# Antibody Fv variants against a Bradyrhizobium DUF2188 domain-containing protein

The target was a DUF2188 domain-containing protein from Bradyrhizobium: MTKLPKYTLSHNDSRDRWELRQDKTRDLVKSFDTKADATAGGALSRALGKEGGSVKIEKISGGYQEERTFPRSADPRKSKG

The starting binder was an antibody Fv: VH: QVQLQQPGAELVRPGASVKLSCKASGYIFILHSMNWFKQRPDQGLEWIGRIFTARGSAHYNQKFKDKAILTVDRSSSTAYMQLSSLTSEDSAVYYCTRAGKESSGGIEFAYWGQGTSVTVSS VL: DVVMTQTPLSLPVSLGDQASISCRSSQTLLDDDGKSRLHWYLQKPGQSPKLLIYKASNRASGVPDRFSGSGSGTDFTLKISRVEAEDLGVYFCSQDLGAVITFGGGTKLEIK

The predicted pose of the binder on its target:
């Protein structure tokens, strides 16, 4: 299995927006008006899509807060319940 | 309720500096940026800049980069704008504003101070 | 900077008339969420601007349903279905997709 892509959710102070960016490419995946919108149920999963990924979420003051992992979808036999 | 309190008027002389205040209440100050706008009677609104209160990082419209300095005092929930080297072109009403969101994002400005009328006269 | 062009500059109306104000941007305002970052404000004489419509078509809290916004991308319209005296003032459109927030020049809604 290939390694899940890595992303960071951080505040862009100059734009006053929360941005989800891929760590390697720095490509902007999606912008959110608030951190709450970005972290609300399903928002990051929908932004990442089927490939999933691991998202490092930064504090509003900057720096690491937590990481959320979104596995690849469409294979329920890999889920443990 | 969200409130942004600004002094009503400032009378200043050309060449001087003025520091305008915007006292915030009714919300958690560090969760929201503070934005500043200039309005002259015969012109529209101009965005001066914003300061992200959690980090004190200010970002300016390049037109105002050498005119305005944005700062915050987190302990008093107050944002400041210092205007320097004042001329008649700086006579205007200055507003502080906050976005309508309940956290640190969004730009649609739903909360406005009452404005400070700055008059620069010789 | 994104240039915002409003028409008309002055819009004389009779009370009860329908009013329509146009705003055009020099660049698309469409964001990655499929919404346009175009907002409408009303400034009554002696008052601060008041948000009416955000993201092209969403009414702000407390705004009567006679106000509606439409459009996407670069062309936007604010409509007032039945003008009342309290609606008189200057209307501004603004955008916040670009790095610099910019406003249209304003449209004065006044009684003819």
């Amino acid at each position: 299995m290939t390694k899940l892509p890595k992303y960071t959710l951080s505040h862009n102070d100059s734009r006053d927006r929360w941005e989800l960016r891929q760590d390697k490419t720095r490509d902007l995946v999606k912008s959110f008006d608030t951190k709450a919108d970005a972290t609300a149920g399903g928002a990051l999963s929908r932004a990442l899509g089927k490939e999933g990924g691991s998202v490092k979420i930064e504090k509003i003051s900057g720096g690491y807060q937590e990481e959320r992992t979104f596995p690849r979808s469409a294979d329920p036999r890999k889920s443990k319940g | 309720q969200v409130q942004l309190q600004q002094p009503g008027a400032e009378l200043v002389r050309p060449g001087a500096s003025v520091k305008l205040s915007c006292k915030a209440s009714g919300y958690i100050f560090i969760l929201h940026s503070m934005n500043w706008f200039k309005q002259r009677p015969d012109q529209g609104l101009e965005w001066i800049g914003r300061i992200f209160t959690a980090r004190g990082s200010a970002h300016y419209n390049q037109k105002f980069k050498d005119k305005a300095i944005l700062t915050v005092d987190r302990s008093s929930s107050t944002a400041y704008m210092q205007l320097s080297s004042l001329t008649s072109e700086d006579s205007a009403v200055y507003y502080c504003t906050r976005a309508g969101k309940e956290s640190s994002g969004g730009i649609e400005f739903a909360y406005w101070g009452q404005g400070t009328s700055v008059t620069v006269s010789s | 900077d994104v240039v915002m062009t409003q028409t008309p500059l002055s819009l004389p109306v009779s009370l009860g008339d329908q009013a329509s104000i146009s705003c055009r941007s020099s660049q698309t305002l469409l964001d990655d969420d499929g919404k346009s970052r175009l907002h409408w404000y009303l400034q009554k004489p002696g008052q601060s601007p008041k948000l009416l419509i955000y993201k092209a078509s969403n009414r702000a809290s407390g705004v009567p349903d006679r106000f509606s916004g439409s459009g996407s991308g670069t062309d936007f319209t604010l409509k007032i279905s039945r003008v009342e005296a309290e609606d008189l003032g200057v209307y501004f459109c603004s955008q916040d997709l670009g790095a610099v927030i910019t406003f249209g020049g304003g449209t004065k809604l006044e009684i003819k």

HC and LC denote the binder's heavy and light chains, each numbered sequentially. In the starting complex, HC CDR-H1 and CDR-H2 met target His11, Asp13, Ser14 and Asp16 and the loop carrying Ile60 and Ser61. CDR-H3 lay against target Asp33 and Thr34, while the LC faced target Arg15, Arg17, Lys30, Ser31 and Asp33. Every structure and every effect on binding was computed rather than measured.

## 1. HC Arg50His and HC His59Asn

Once HC Arg50His and His59Asn were in place, the Fv was predicted to bind about as before. HC Arg50 had hydrogen-bonded to the target's Ser14 backbone and rested against Asp16. In the mutant, HC His50 bonded to the target's Asp13 backbone and HC Asn59 took over the Ser14 bond, apparently an even exchange. The starting design remained the parent.

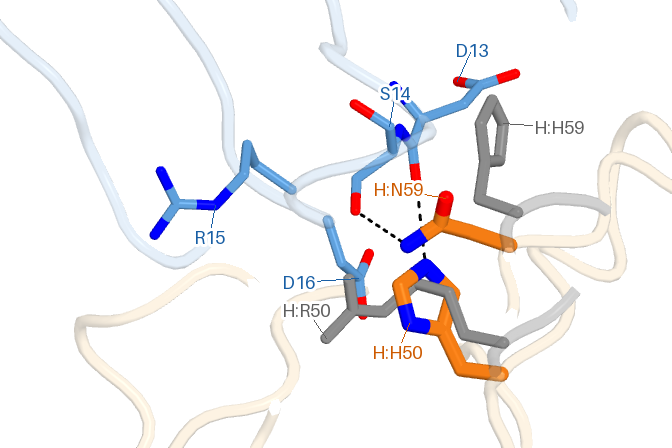
HC Arg50His and His59Asn are shown beside target Asp13 to Asp16, with old side chains gray, new ones orange and target residues blue. Dashes in these pictures mark polar contacts in a single prediction; the text goes by what most predictions agree on, which may be fewer bonds.

## 2. HC Leu31Tyr and HC Arg55Ser

The binding prediction for HC Leu31Tyr with Arg55Ser was a large loss. In the parent, HC Leu31 touched target Ile60, while HC Arg55 formed a salt bridge with target Asp13 and bonded to the Ile60 and Ser61 backbone. The mutant could not be placed reliably, but serine is probably too short to link these loops.

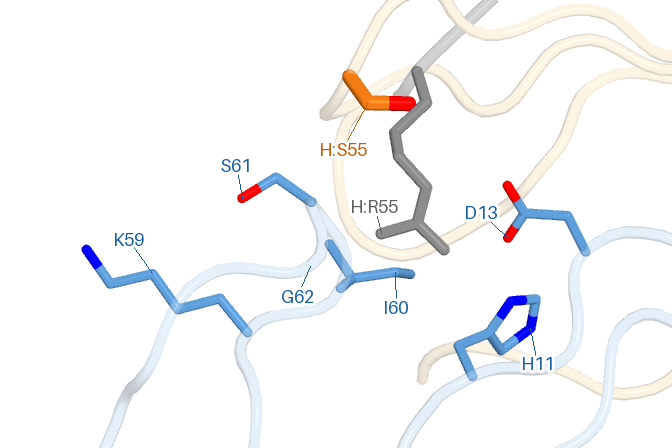
HC Arg55Ser is shown with target Asp13, Ile60 and Ser61.

## 3. HC Ile107Asn and LC Arg37Tyr

With HC Ile107Asn and LC Arg37Tyr, predicted affinity rose. HC Ile107 had only grazed the target, whereas asparagine hydrogen-bonded to its Arg15 backbone. LC Tyr37 gave up a salt bridge to target Asp33, but replaced a like-charge approach to target Arg17 with a hydrogen bond. Either mutation could have supplied the gain, and this mutant became the parent.

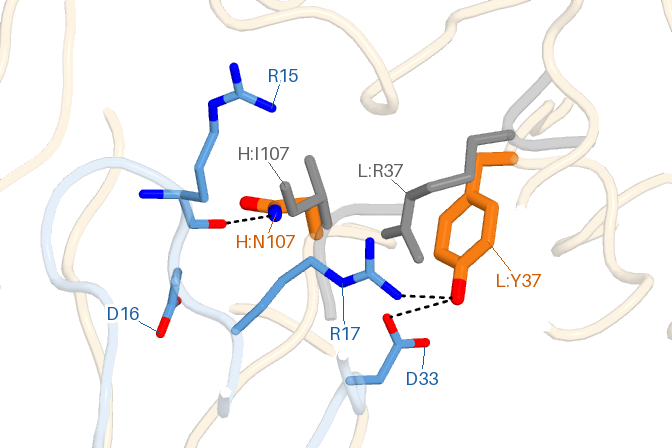
HC Ile107Asn and LC Arg37Tyr are shown with target Arg15, Asp16, Arg17 and Asp33.

## 4. HC Arg55Tyr and HC His59Asn

HC Arg55Tyr and His59Asn, applied to this parent, yielded a far looser predicted binder, with no dependable pose. Because HC Asn59 had been tolerated in mutant 1, the likelier cause was the loss of HC Arg55, whose charge pairing with target Asp13 tyrosine cannot reproduce.

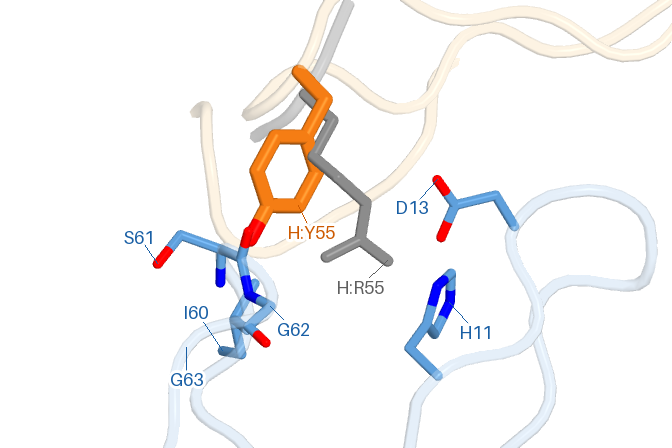
HC Arg55Tyr is laid onto the parent's pose near target Asp13, Ile60 and Ser61.

## 5. HC Arg55Phe and LC Asp31Pro

The mutant carrying HC Arg55Phe and LC Asp31Pro showed a large loss of predicted affinity. Its placement was uncertain, but the mutations removed the side chains that had formed salt bridges with target Asp13 and Arg17, respectively. Either loss may have mattered.

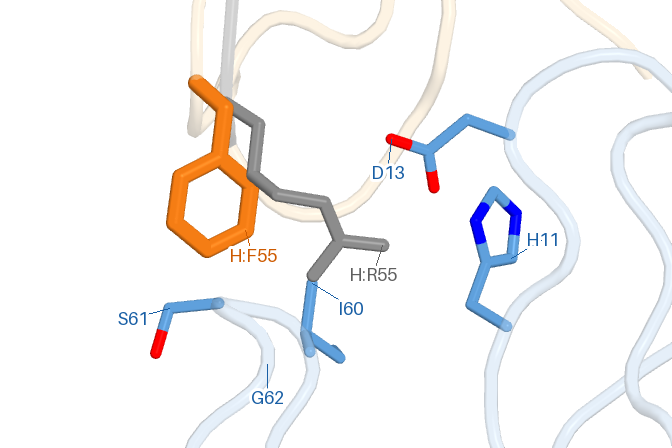
HC Arg55Phe is laid onto the parent's pose near target Asp13, Ile60 and Ser61.

## 6. HC Ser57His and LC Gly98Ala

Once HC Ser57His and LC Gly98Ala were introduced, the Fv was expected to bind much more loosely. Histidine kept serine's hydrogen bond to target Asp13, and alanine, like glycine, scarcely reached target Arg15. Only the packing of HC Arg50 against Arg15 disappeared, so the contacts did not explain so large a drop.

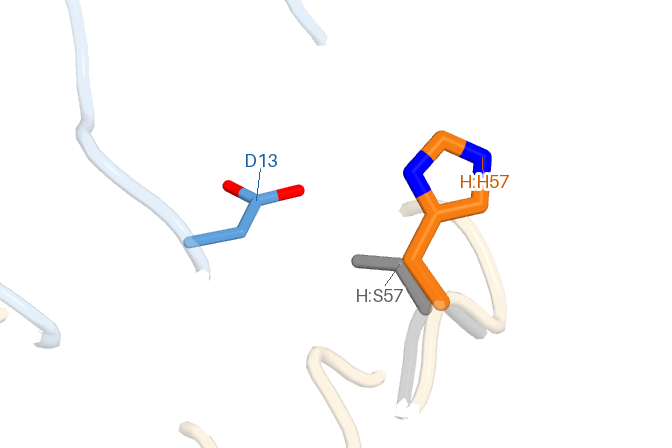
HC Ser57His is shown beside target Asp13.

## 7. HC Ser103Tyr and HC Gly106Tyr

The computed result for HC Ser103Tyr with Gly106Tyr was a large loss of binding. HC Ser103 had nestled against target Thr34 and Ala36, and HC Gly106 had made backbone-to-backbone hydrogen bonds with target Asp16 and Asp33. No trustworthy pose emerged, possibly because bulky rings prevented this close approach.

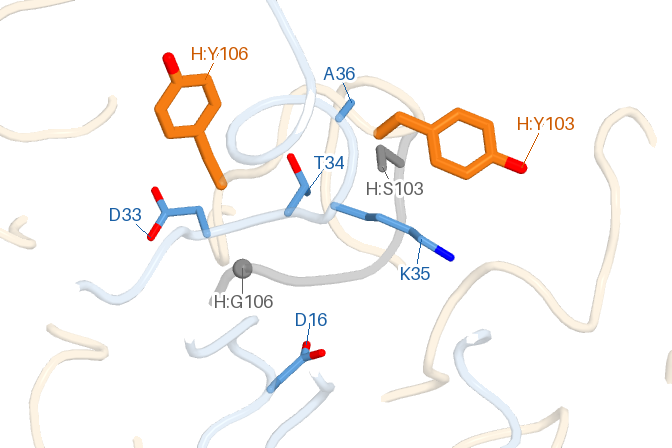
HC Ser103Tyr and Gly106Tyr are shown with target Asp16 and Asp33 to Ala36.

## 8. HC Ser57His and LC Tyr37Trp

With HC Ser57His and LC Tyr37Trp, modelled affinity fell sharply, and the binding geometry was unresolved. Tryptophan may have fitted poorly where tyrosine had met target Arg17 and Asp33. However, HC Ser57His was shared with mutant 6 and was also suspect.

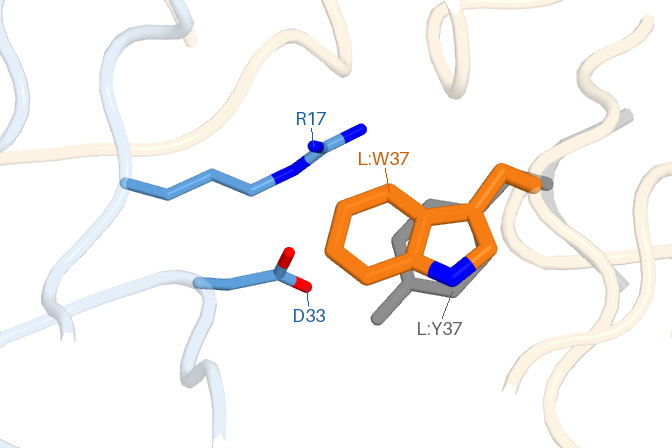
LC Tyr37Trp is shown with target Arg17 and Asp33.

## 9. HC Thr53Val and LC Tyr37Arg

Applying HC Thr53Val and LC Tyr37Arg yielded a tighter predicted binder, which became the parent. The restored LC Arg37 regained its salt bridge with target Asp33, despite again lying near target Arg17. Neither residue at HC 53 touched the target consistently. Elsewhere, HC Lys101 gained a salt bridge to target Asp16 and HC Arg55 a bond to the target's His11 backbone, while HC Ser103 lost its bond to target Ala36. Valine may have acted indirectly through loop shape, but its effect was not isolated.

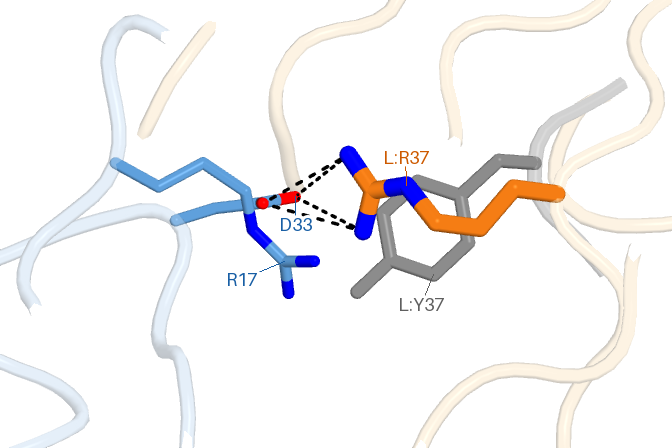
LC Tyr37Arg is shown with target Arg17 and Asp33.

## 10. LC Asp32Gln and LC Ala99Ser

The mutant combining LC Asp32Gln and Ala99Ser lost predicted affinity. LC Asp32 had paired with target Lys30 and bonded to the Ser31 backbone, whereas neutral glutamine lay against target Leu28. The contact at LC 99 shifted from target Arg15 to Ser14. The missing charge pair was a plausible contributor.

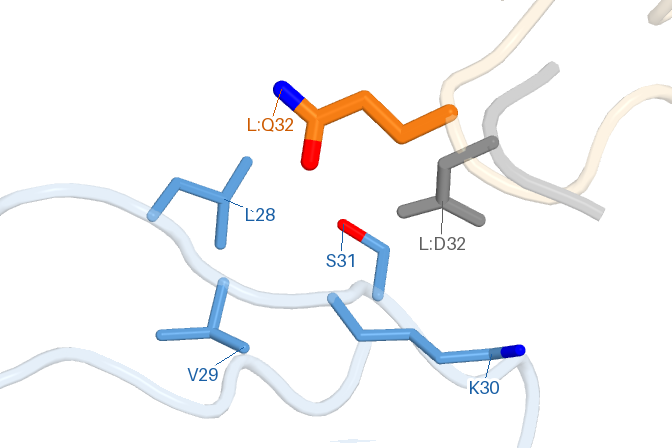
LC Asp32Gln is shown with target Leu28 to Ser31.

## 11. HC Leu31Glu and HC Asn107Arg

Once HC Leu31Glu and Asn107Arg were made, the Fv was predicted to bind more loosely. Glutamate preserved the contact with target Ile60. HC Asn107 had hydrogen-bonded with target Asp16 and Asp33, whereas arginine bonded to the target's Arg15 backbone, bringing positive charges together. HC Lys101 also lost its hold on target Asp16.

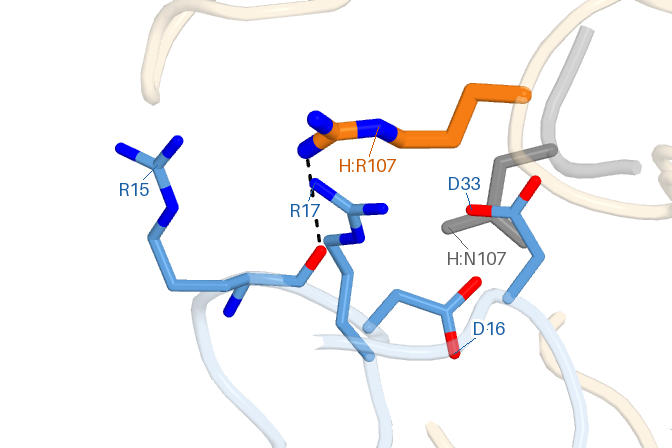
HC Asn107Arg is shown with target Arg15, Asp16, Arg17 and Asp33.

## 12. HC Arg50His and LC Asp32Trp

The binding prediction for HC Arg50His with LC Asp32Trp was a loss. The hydrogen bond from HC 50 again moved from target Ser14 to Asp13. LC Trp32, like glutamine before it, left target Lys30 and Ser31 for Leu28. Since HC His50 had been tolerated in mutant 1, removing the aspartate was the likelier cause.

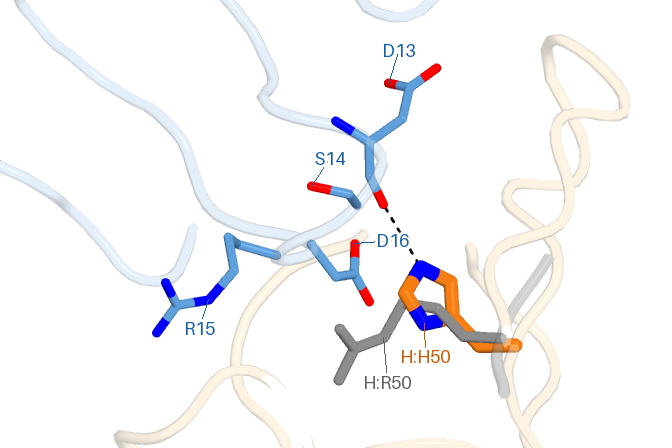
HC Arg50His is shown with target Asp13 to Asp16.

## 13. HC Ile28Thr and HC Asn107Arg

With HC Ile28Thr and Asn107Arg, computed affinity fell. HC 28 made no persistent contact before or after. HC Arg107 rested against target Asp33 without asparagine's hydrogen bonds. As in mutant 11, HC Lys101 released target Asp16 and HC Arg55 lost its bond to target Ser61, suggesting that the long side chain disturbed the wider interface.

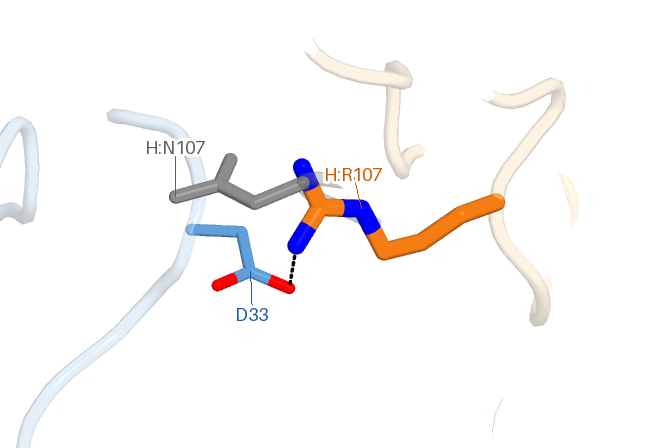
HC Asn107Arg is shown beside target Asp33, with the parent laid onto the mutant's pose.

## 14. HC Ser33Ala and HC Gly106Ser

HC Ser33Ala and Gly106Ser together yielded a far weaker predicted binder. Alanine touched target Asp16 but lacked the hydroxyl that had bonded to it, and HC Asn107 also lost its bond to that residue. HC Gly106 had brushed target Asp33, whereas serine made no lasting contact. Both poorer bonding to Asp16 and reduced loop flexibility may have contributed.

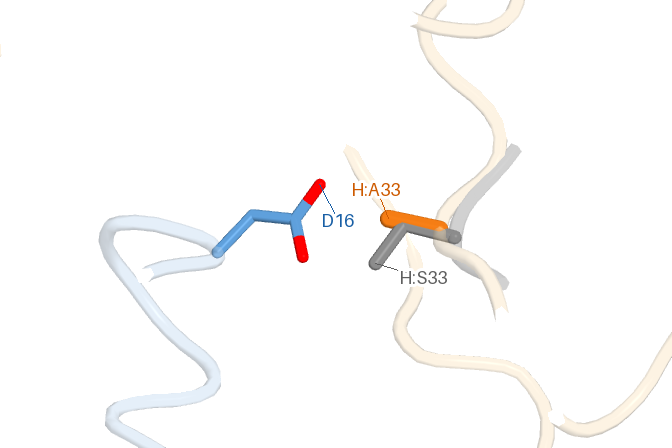
HC Ser33Ala is shown beside target Asp16.

## 15. LC Asp31Asn and LC Arg37Lys

The mutant bearing LC Asp31Asn and Arg37Lys showed a large loss of predicted affinity. Lysine maintained the salt bridge to target Asp33, but asparagine lost the one to target Arg17, and neighboring LC Asp32 lost its bridge to target Lys30. This suggested that negative charge mattered here, although the mutations were not separated.

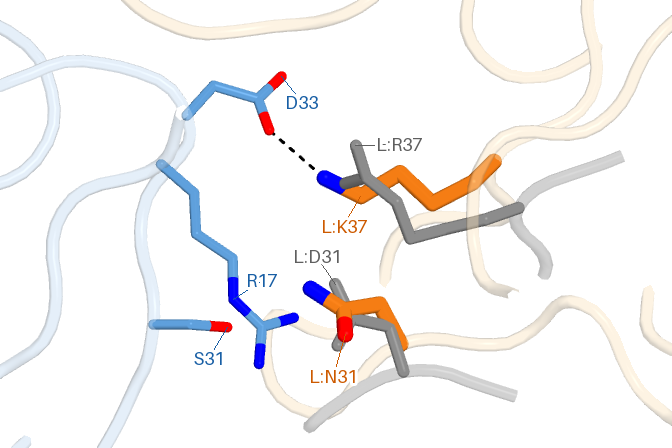
LC Asp31Asn and Arg37Lys are shown with target Arg17, Ser31 and Asp33.

## 16. HC Ser33Lys and HC Arg55Asn

Once HC Ser33Lys and Arg55Asn were introduced, the Fv was expected to bind far more loosely, and it could not be positioned with confidence. Lysine may have been too long for serine's place beside target Asp16, while asparagine lacked arginine's charge and reach toward target Asp13.

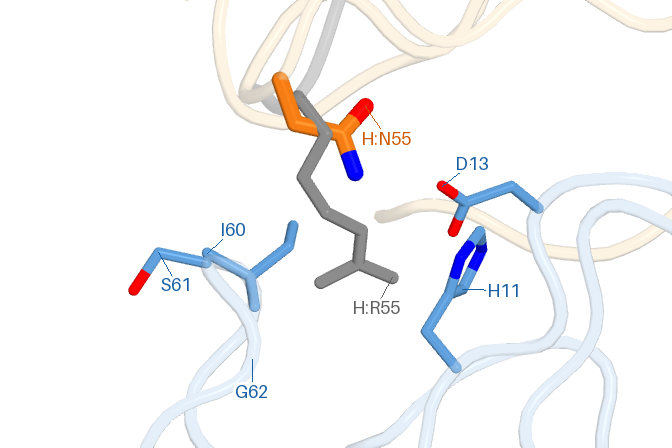
HC Arg55Asn is laid onto the parent's pose near target Asp13, Ile60 and Ser61.

## The resulting design and the target's preferences

Mutant 9 was the best design overall: VH: QVQLQQPGAELVRPGASVKLSCKASGYIFILHSMNWFKQRPDQGLEWIGRIFVARGSAHYNQKFKDKAILTVDRSSSTAYMQLSSLTSEDSAVYYCTRAGKESSGGNEFAYWGQGTSVTVSS VL: DVVMTQTPLSLPVSLGDQASISCRSSQTLLDDDGKSRLHWYLQKPGQSPKLLIYKASNRASGVPDRFSGSGSGTDFTLKISRVEAEDLGVYFCSQDLGAVITFGGGTKLEIK

It differed from the start only by HC Thr53Val and Ile107Asn, since LC 37 had reverted to arginine. Its predicted binding was far better than the starting design's, and its interface was modelled with moderate confidence.

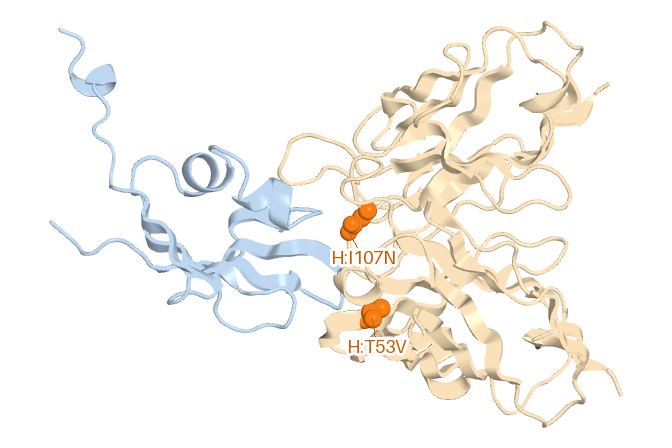
The final complex is shown with the target pale blue, the binder pale orange and the side chains that differ from the start as orange spheres.

The predictions favored a binder that matched the target's mixed charges: HC Arg55 opposite Asp13, HC Lys101 opposite Asp16, LC Arg37 and Lys55 opposite Asp33, and LC Asp31 and Asp32 opposite Arg17 and Lys30. They also favored compact hydrogen-bonding residues at HC Ser33, Ser57 and Asn107, with glycine at HC 106. HC Leu31 and the unvaried Phe52 supplied hydrophobic packing against target Ile60.

Every mutant lacking HC Arg55 fared far worse. The predictions likewise disfavored neutralizing LC Asp31 or Asp32, placing arginine at HC 107, or adding bulk at HC 33, 57, 103 or 106. Because mutations came in pairs, these preferences remained inferences, firmest where different mutants agreed.